The chemical problem at this site on the NUMOD4 motif-containing HNH endonuclease from Enterobacterales is how to grip a surface that is largely polar. It offers an open strand edge, glycine-containing loops and a few hydrophobic side chains scattered among charged ones, so a binder has to compensate for much of the water it displaces. Every structure and binding outcome here is computed, and none is measured.

The target sequence is: MPEAWKDISGFEGIYQISDAGNLRSLDRTVLNKGSGCTYPIKGKSLKPRYDTDGYLITDLWKAGKKVTVKIHRLVAAAFIPGSAPEVDHINGRRDDNRAVNLRWASLSQNRANSHTRKNKSGVVGVRFSEGKKKPWQAYGRVNGKFKSLGHFPTKQLAAAARRKHIQEVMNA

The starting minibinder, 82 residues long, is: SPIHEVRLPPVPVERVPEVLRRIGMAIYNLLKRLGAPGADVVIAYRRDGDYVTLTVLVAIPDRLADEFARELREYHRRLMAQ

The binder's second strand pairs with the target's edge, Val41 and Ile43 making backbone hydrogen bonds to target Leu31 and Thr29. Its first helix lies against the region around target Gly36, while its first and third strands meet target Lys62 and its neighbors. Each mutant is built on and compared with the template, meaning the best design so far.

The first mutant combines Ala39Asn and Asp40Met in a binder loop. Ala39 only grazes target Lys33, whereas Asp40 forms a salt bridge with it and rests on target Ala63. When these edits are introduced into the template, predicted binding is greatly weakened. No reliable bound arrangement emerges, so the cause cannot be traced.

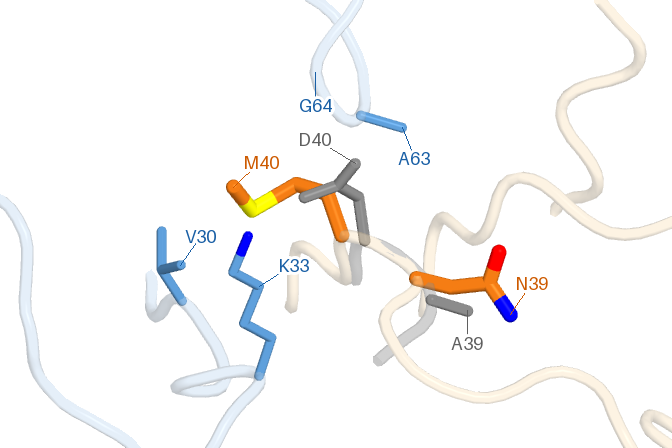
Ala39Asn and Asp40Met near target Lys33 and Ala63, with old side chains gray, new ones orange and target residues blue. Throughout, dashed lines are the polar contacts of just the one model drawn; some don't hold up in repeat predictions, and the text doesn't count them.

Asp40Trp replaces the same aspartate, together with Ile43His at the residue paired with target Thr29. If these edits were made, binding would probably be severely compromised. The binder again has no dependable placement; bulky rings may disturb the strand pairing, but either edit could be responsible.

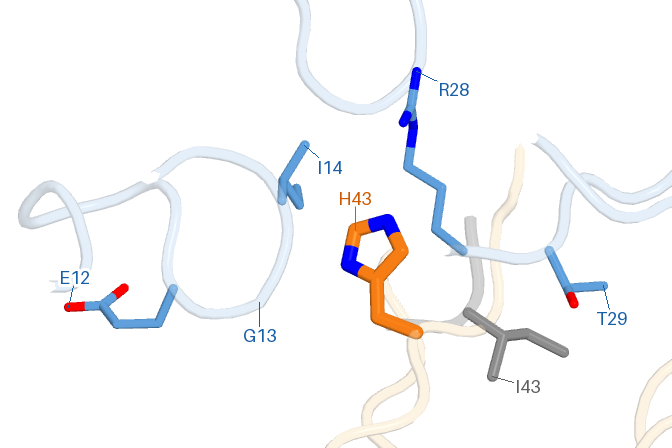
Ile43His, laid onto the template's pose, near target Ile14, Arg28 and Thr29.

Asp40Ser on its own removes the charge facing target Lys33. This variant should bind about as well as the template, which stays unchanged. Serine loses the salt bridge but still touches target Ala63, and binder Tyr28 gains contact with target Lys33 and Gly34, including a hydrogen bond to the Gly34 backbone. Loss of the bridge alone therefore seems unlikely to explain the earlier setbacks.

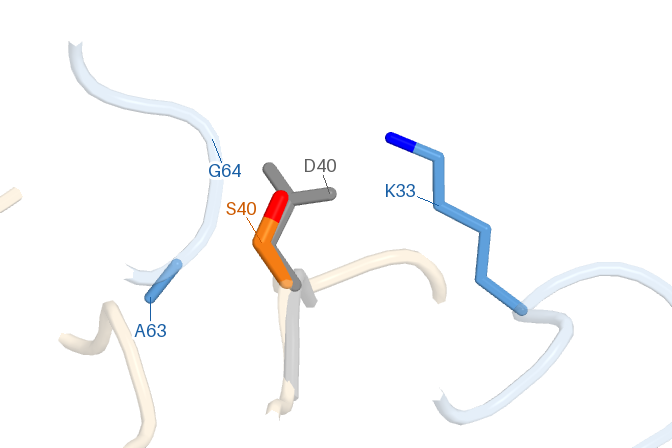
Asp40Ser beside target Lys33, Ala63 and Gly64.

Val42Asn and Leu57Met alter the face of the binder's sheet, where Val42 meets target Arg28 and Leu57 lies against target Ile14 and Lys62. In this binder, the pair is predicted to reduce binding. Met57 keeps leucine's partners, but Asn42 leaves Arg28 to hydrogen-bond with the target's Ala63 backbone, and Val41 loses its backbone bond to target Leu31. A polar residue at 42 may pull the paired strand out of line.

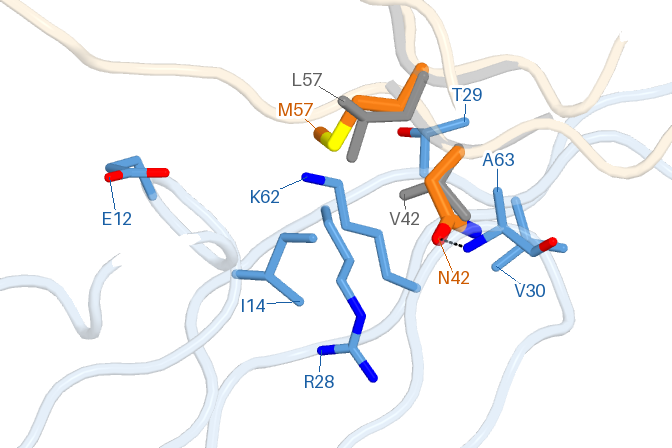
Val42Asn and Leu57Met among target Ile14, Arg28, Lys62 and Ala63.

Asp40Ile with Val42Trp changes both the salt-bridge partner of target Lys33 and the valine against target Arg28. The combination is modelled as strongly unfavorable for binding. There is no trustworthy complex to inspect, though an indole may simply be too large at 42.

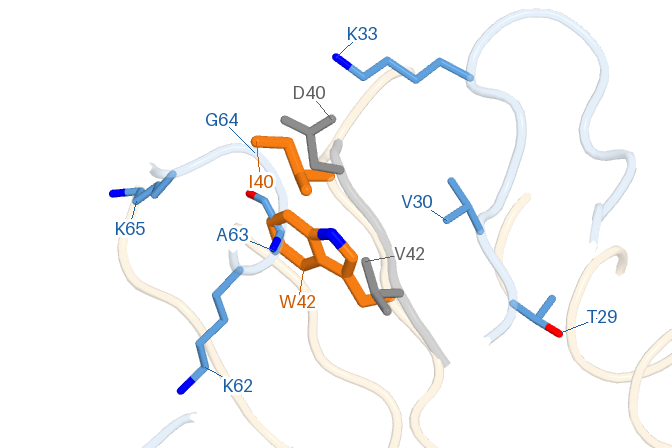
Asp40Ile and Val42Trp, laid onto the template's pose, near target Val30, Lys33 and Ala63.

Leu57Phe enlarges the third-strand residue that touches target Ile14 and Lys62. When it is applied, the hold on the target is expected to strengthen, and this mutant becomes the template. Phe57 has the same partners, and its ring plausibly covers the isoleucine and the lysine's methylenes more fully. Binder Tyr28 also gains contact with target Lys33 and Gly34, but it does so with Asp40Ser too, without net benefit.

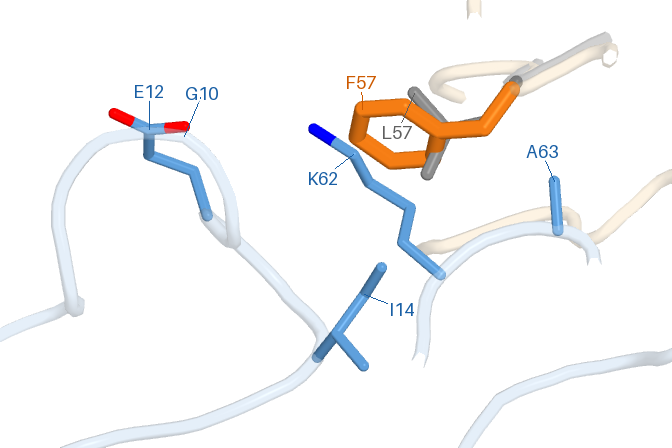
Leu57Phe beside target Ile14 and Lys62.

Leu20Phe and Ala39Leu concern marginal contacts: Leu20, in the first helix, brushes target Thr29 and Thr38, and Ala39 hardly reaches Lys33. When both are introduced into the template, computed binding is weakened. Phe20 still only skims Thr29, while Leu39 reaches target Lys65. Binder Met25 and Tyr28 lose target Gly36 and Gly34 respectively, suggesting that the added bulk displaces the helix, at a cost that new packing by Asp40 and Val42 does not repay.

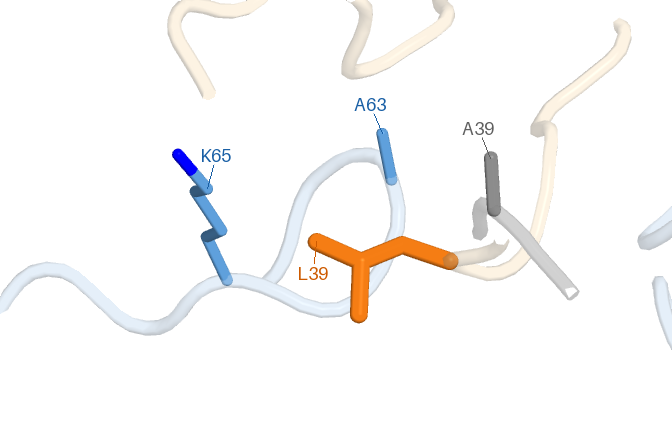
Ala39Leu near target Ala63 and Lys65.

Tyr28Arg replaces the helix tyrosine that lies along target Lys33 to Gly36 and hydrogen-bonds to the Gly34 backbone. If it were made, binding would be expected to suffer badly. Arginine retains that bond and touches Ser35 and Gly36, but gives up the packing against Lys33 and Gly34. A flat ring probably suits this exposed backbone better than a flexible cation next to a lysine.

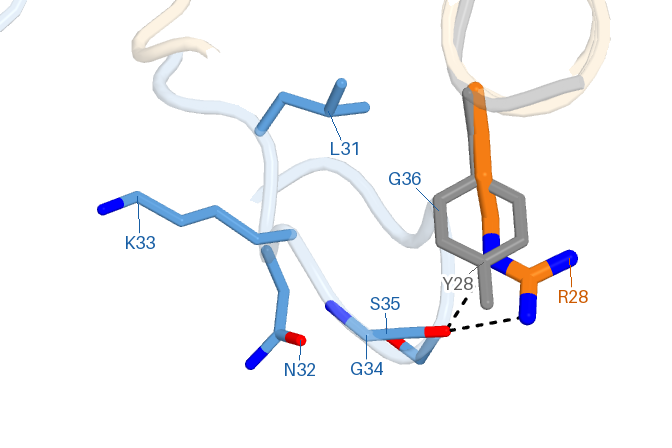
Tyr28Arg along target Leu31 to Gly36.

Ile3Val trims a first-strand residue touching target Lys62, Ala63 and Lys65, while Val42Leu extends one touching Arg28 and Ala63. The variant is predicted to bind more tightly than the template, and both edits are carried forward. Val3 keeps the same partners; Leu42 keeps Arg28 and trades Ala63 for target Ile14. Sharing that hydrophobic patch with Phe57 is an attractive explanation, although neither edit is tested alone.

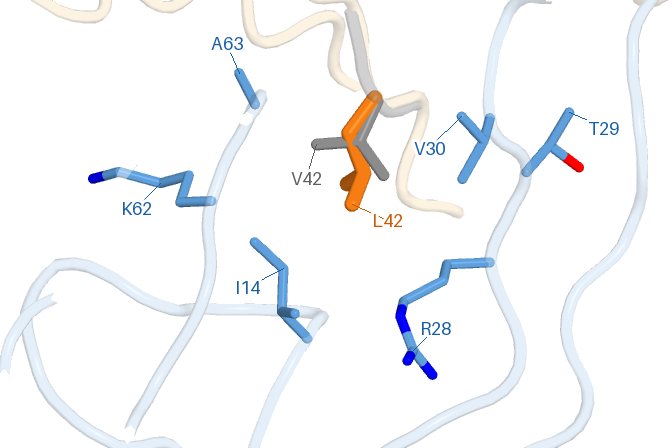
Val42Leu near target Ile14, Arg28 and Ala63.

Ala59Gly removes a third-strand methyl group that scarcely meets target Ala63 and Lys65. In this binder, the edit makes little difference to modelled binding and is not kept. Gly59 remains at the fringe of Ala63, so the methyl apparently contributes little.

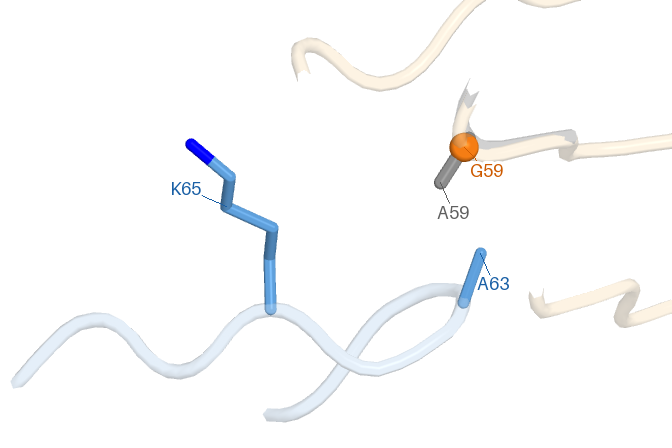
Ala59Gly near target Ala63 and Lys65.

Ala59Asn changes that same alanine, accompanied by Tyr45Gln in the second strand, where the tyrosine rests on target Asp27 and Arg28 and bonds to the latter's backbone. The pair is computed to be favorable for binding and joins the template. Gln45 hydrogen-bonds to target Thr29, Asn59 to the backbone of target Ala63, and the backbone of binder Gly38 to target Lys33. Amides seem to suit these polar margins, though the credit cannot be divided.

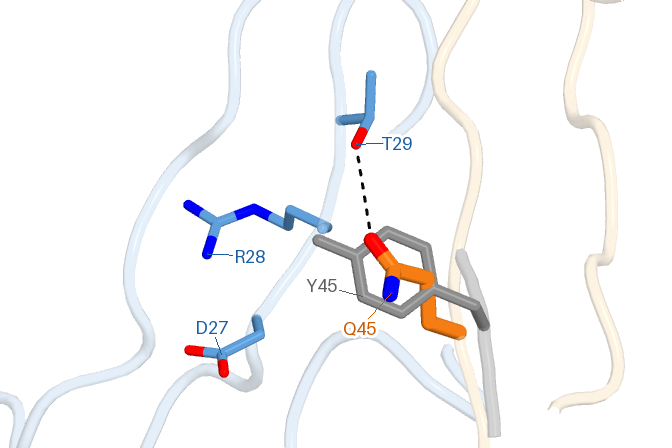
Tyr45Gln beside target Asp27, Arg28 and Thr29.

Tyr51Arg affects a third-strand residue with no persistent target contact. When it is applied, predicted binding stays about the same, and the template keeps tyrosine. Arg51 does not engage the target either. The bond from Gln45 to target Thr29 disappears without evident cost, hinting that it carries little weight.

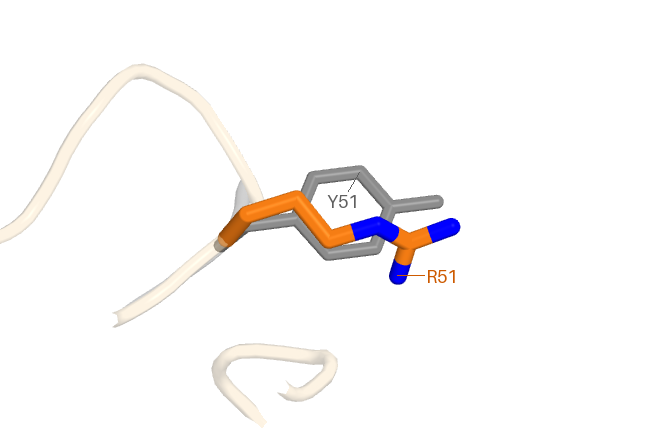
Tyr51Arg, with no target residue close enough to be drawn.

Tyr28Trp and Asn59Ile replace the ring along target Lys33 to Gly36 and the amide bonded to target Ala63. When they are introduced into the template, modelled binding is greatly weakened. Trp28 still covers Gly34 to Gly36 and moves its hydrogen bond to the Lys33 backbone, while Ile59 touches target Ala63 and Lys65 but cannot donate a side-chain hydrogen bond. Binder Gly38 also loses its bond to Lys33. This mutant alone cannot say which edit matters.

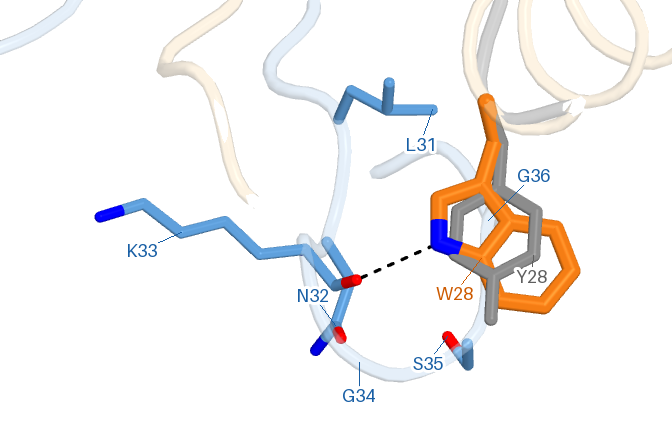
Tyr28Trp along target Leu31 to Gly36.

Asn59Ile by itself removes the amide facing target Ala63 and leaves Tyr28 in place. If this edit were made, binding would again be predicted to fall sharply. Ile59 sits against Ala63 and Lys65, and, as in the double mutant, binder Val3, Gly38 and Asp40 lose target Ala63, Lys33 and Gly64 respectively. Since alanine and glycine perform alike here without an amide, the branched side chain probably crowds the loop as well as forfeiting the bond. This edit suffices for a large loss, leaving the effect of Trp28 unresolved.

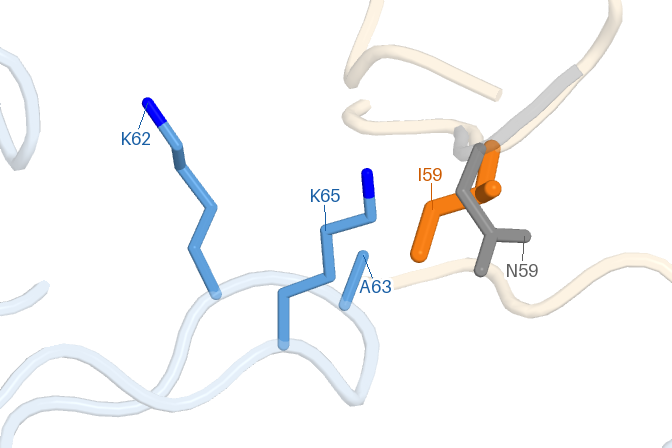
Asn59Ile beside target Lys62, Ala63 and Lys65.

Gly38Gln and Ile43Ser alter residues that bond through their backbones, to target Lys33 and Thr29 respectively. The variant is expected to bind less tightly than the template. Both backbone bonds survive, but binder Ile27 loses target Leu31 and Gln45 loses its bond to Thr29. Serine may support the strand less well, or the loop may need glycine's flexibility; the contacts do not settle it.

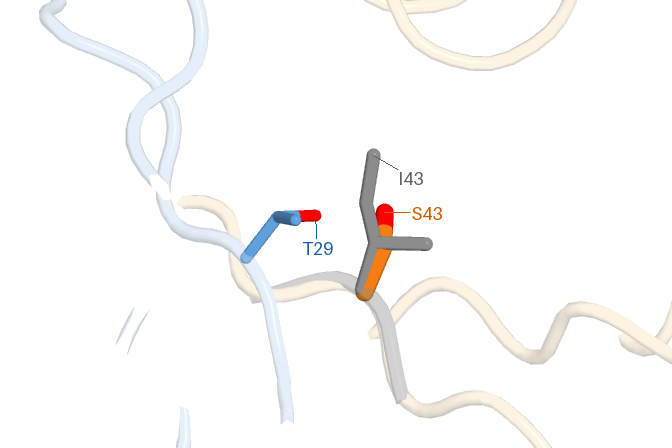
Ile43Ser beside target Thr29.

The best design overall carries Ile3Val, Val42Leu, Tyr45Gln, Leu57Phe and Ala59Asn. It is predicted to bind far better than the start, with a confidently modelled interface.

Its sequence is: SPVHEVRLPPVPVERVPEVLRRIGMAIYNLLKRLGAPGADVLIAQRRDGDYVTLTVFVNIPDRLADEFARELREYHRRLMAQ

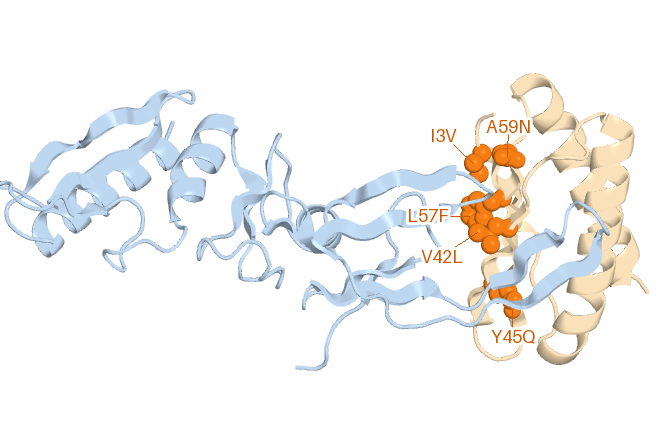
The final complex, with the target pale blue, the binder pale orange and side chains that differ from the start as orange spheres.

For this target, the predictions favor a strand paired with target Leu31 and Thr29 through binder Val41 and Ile43, with hydrophobic cover for target Ile14 from phenylalanine at 57 and probably leucine at 42. They favor tyrosine at 28 along the target's Lys33 to Gly36 turn, and an aliphatic residue at 3 with asparagine at 59 beside target Ala63. Glutamine fits at 45, though its hydrogen bond looks dispensable, and position 40 accepts aspartate or serine.

They argue most directly against arginine at 28 and isoleucine at 59. On the weaker evidence of paired edits, they also disfavor large hydrophobic residues at 40, asparagine or tryptophan at 42, polar replacements at 43, and extra bulk in the loop at 38 and 39.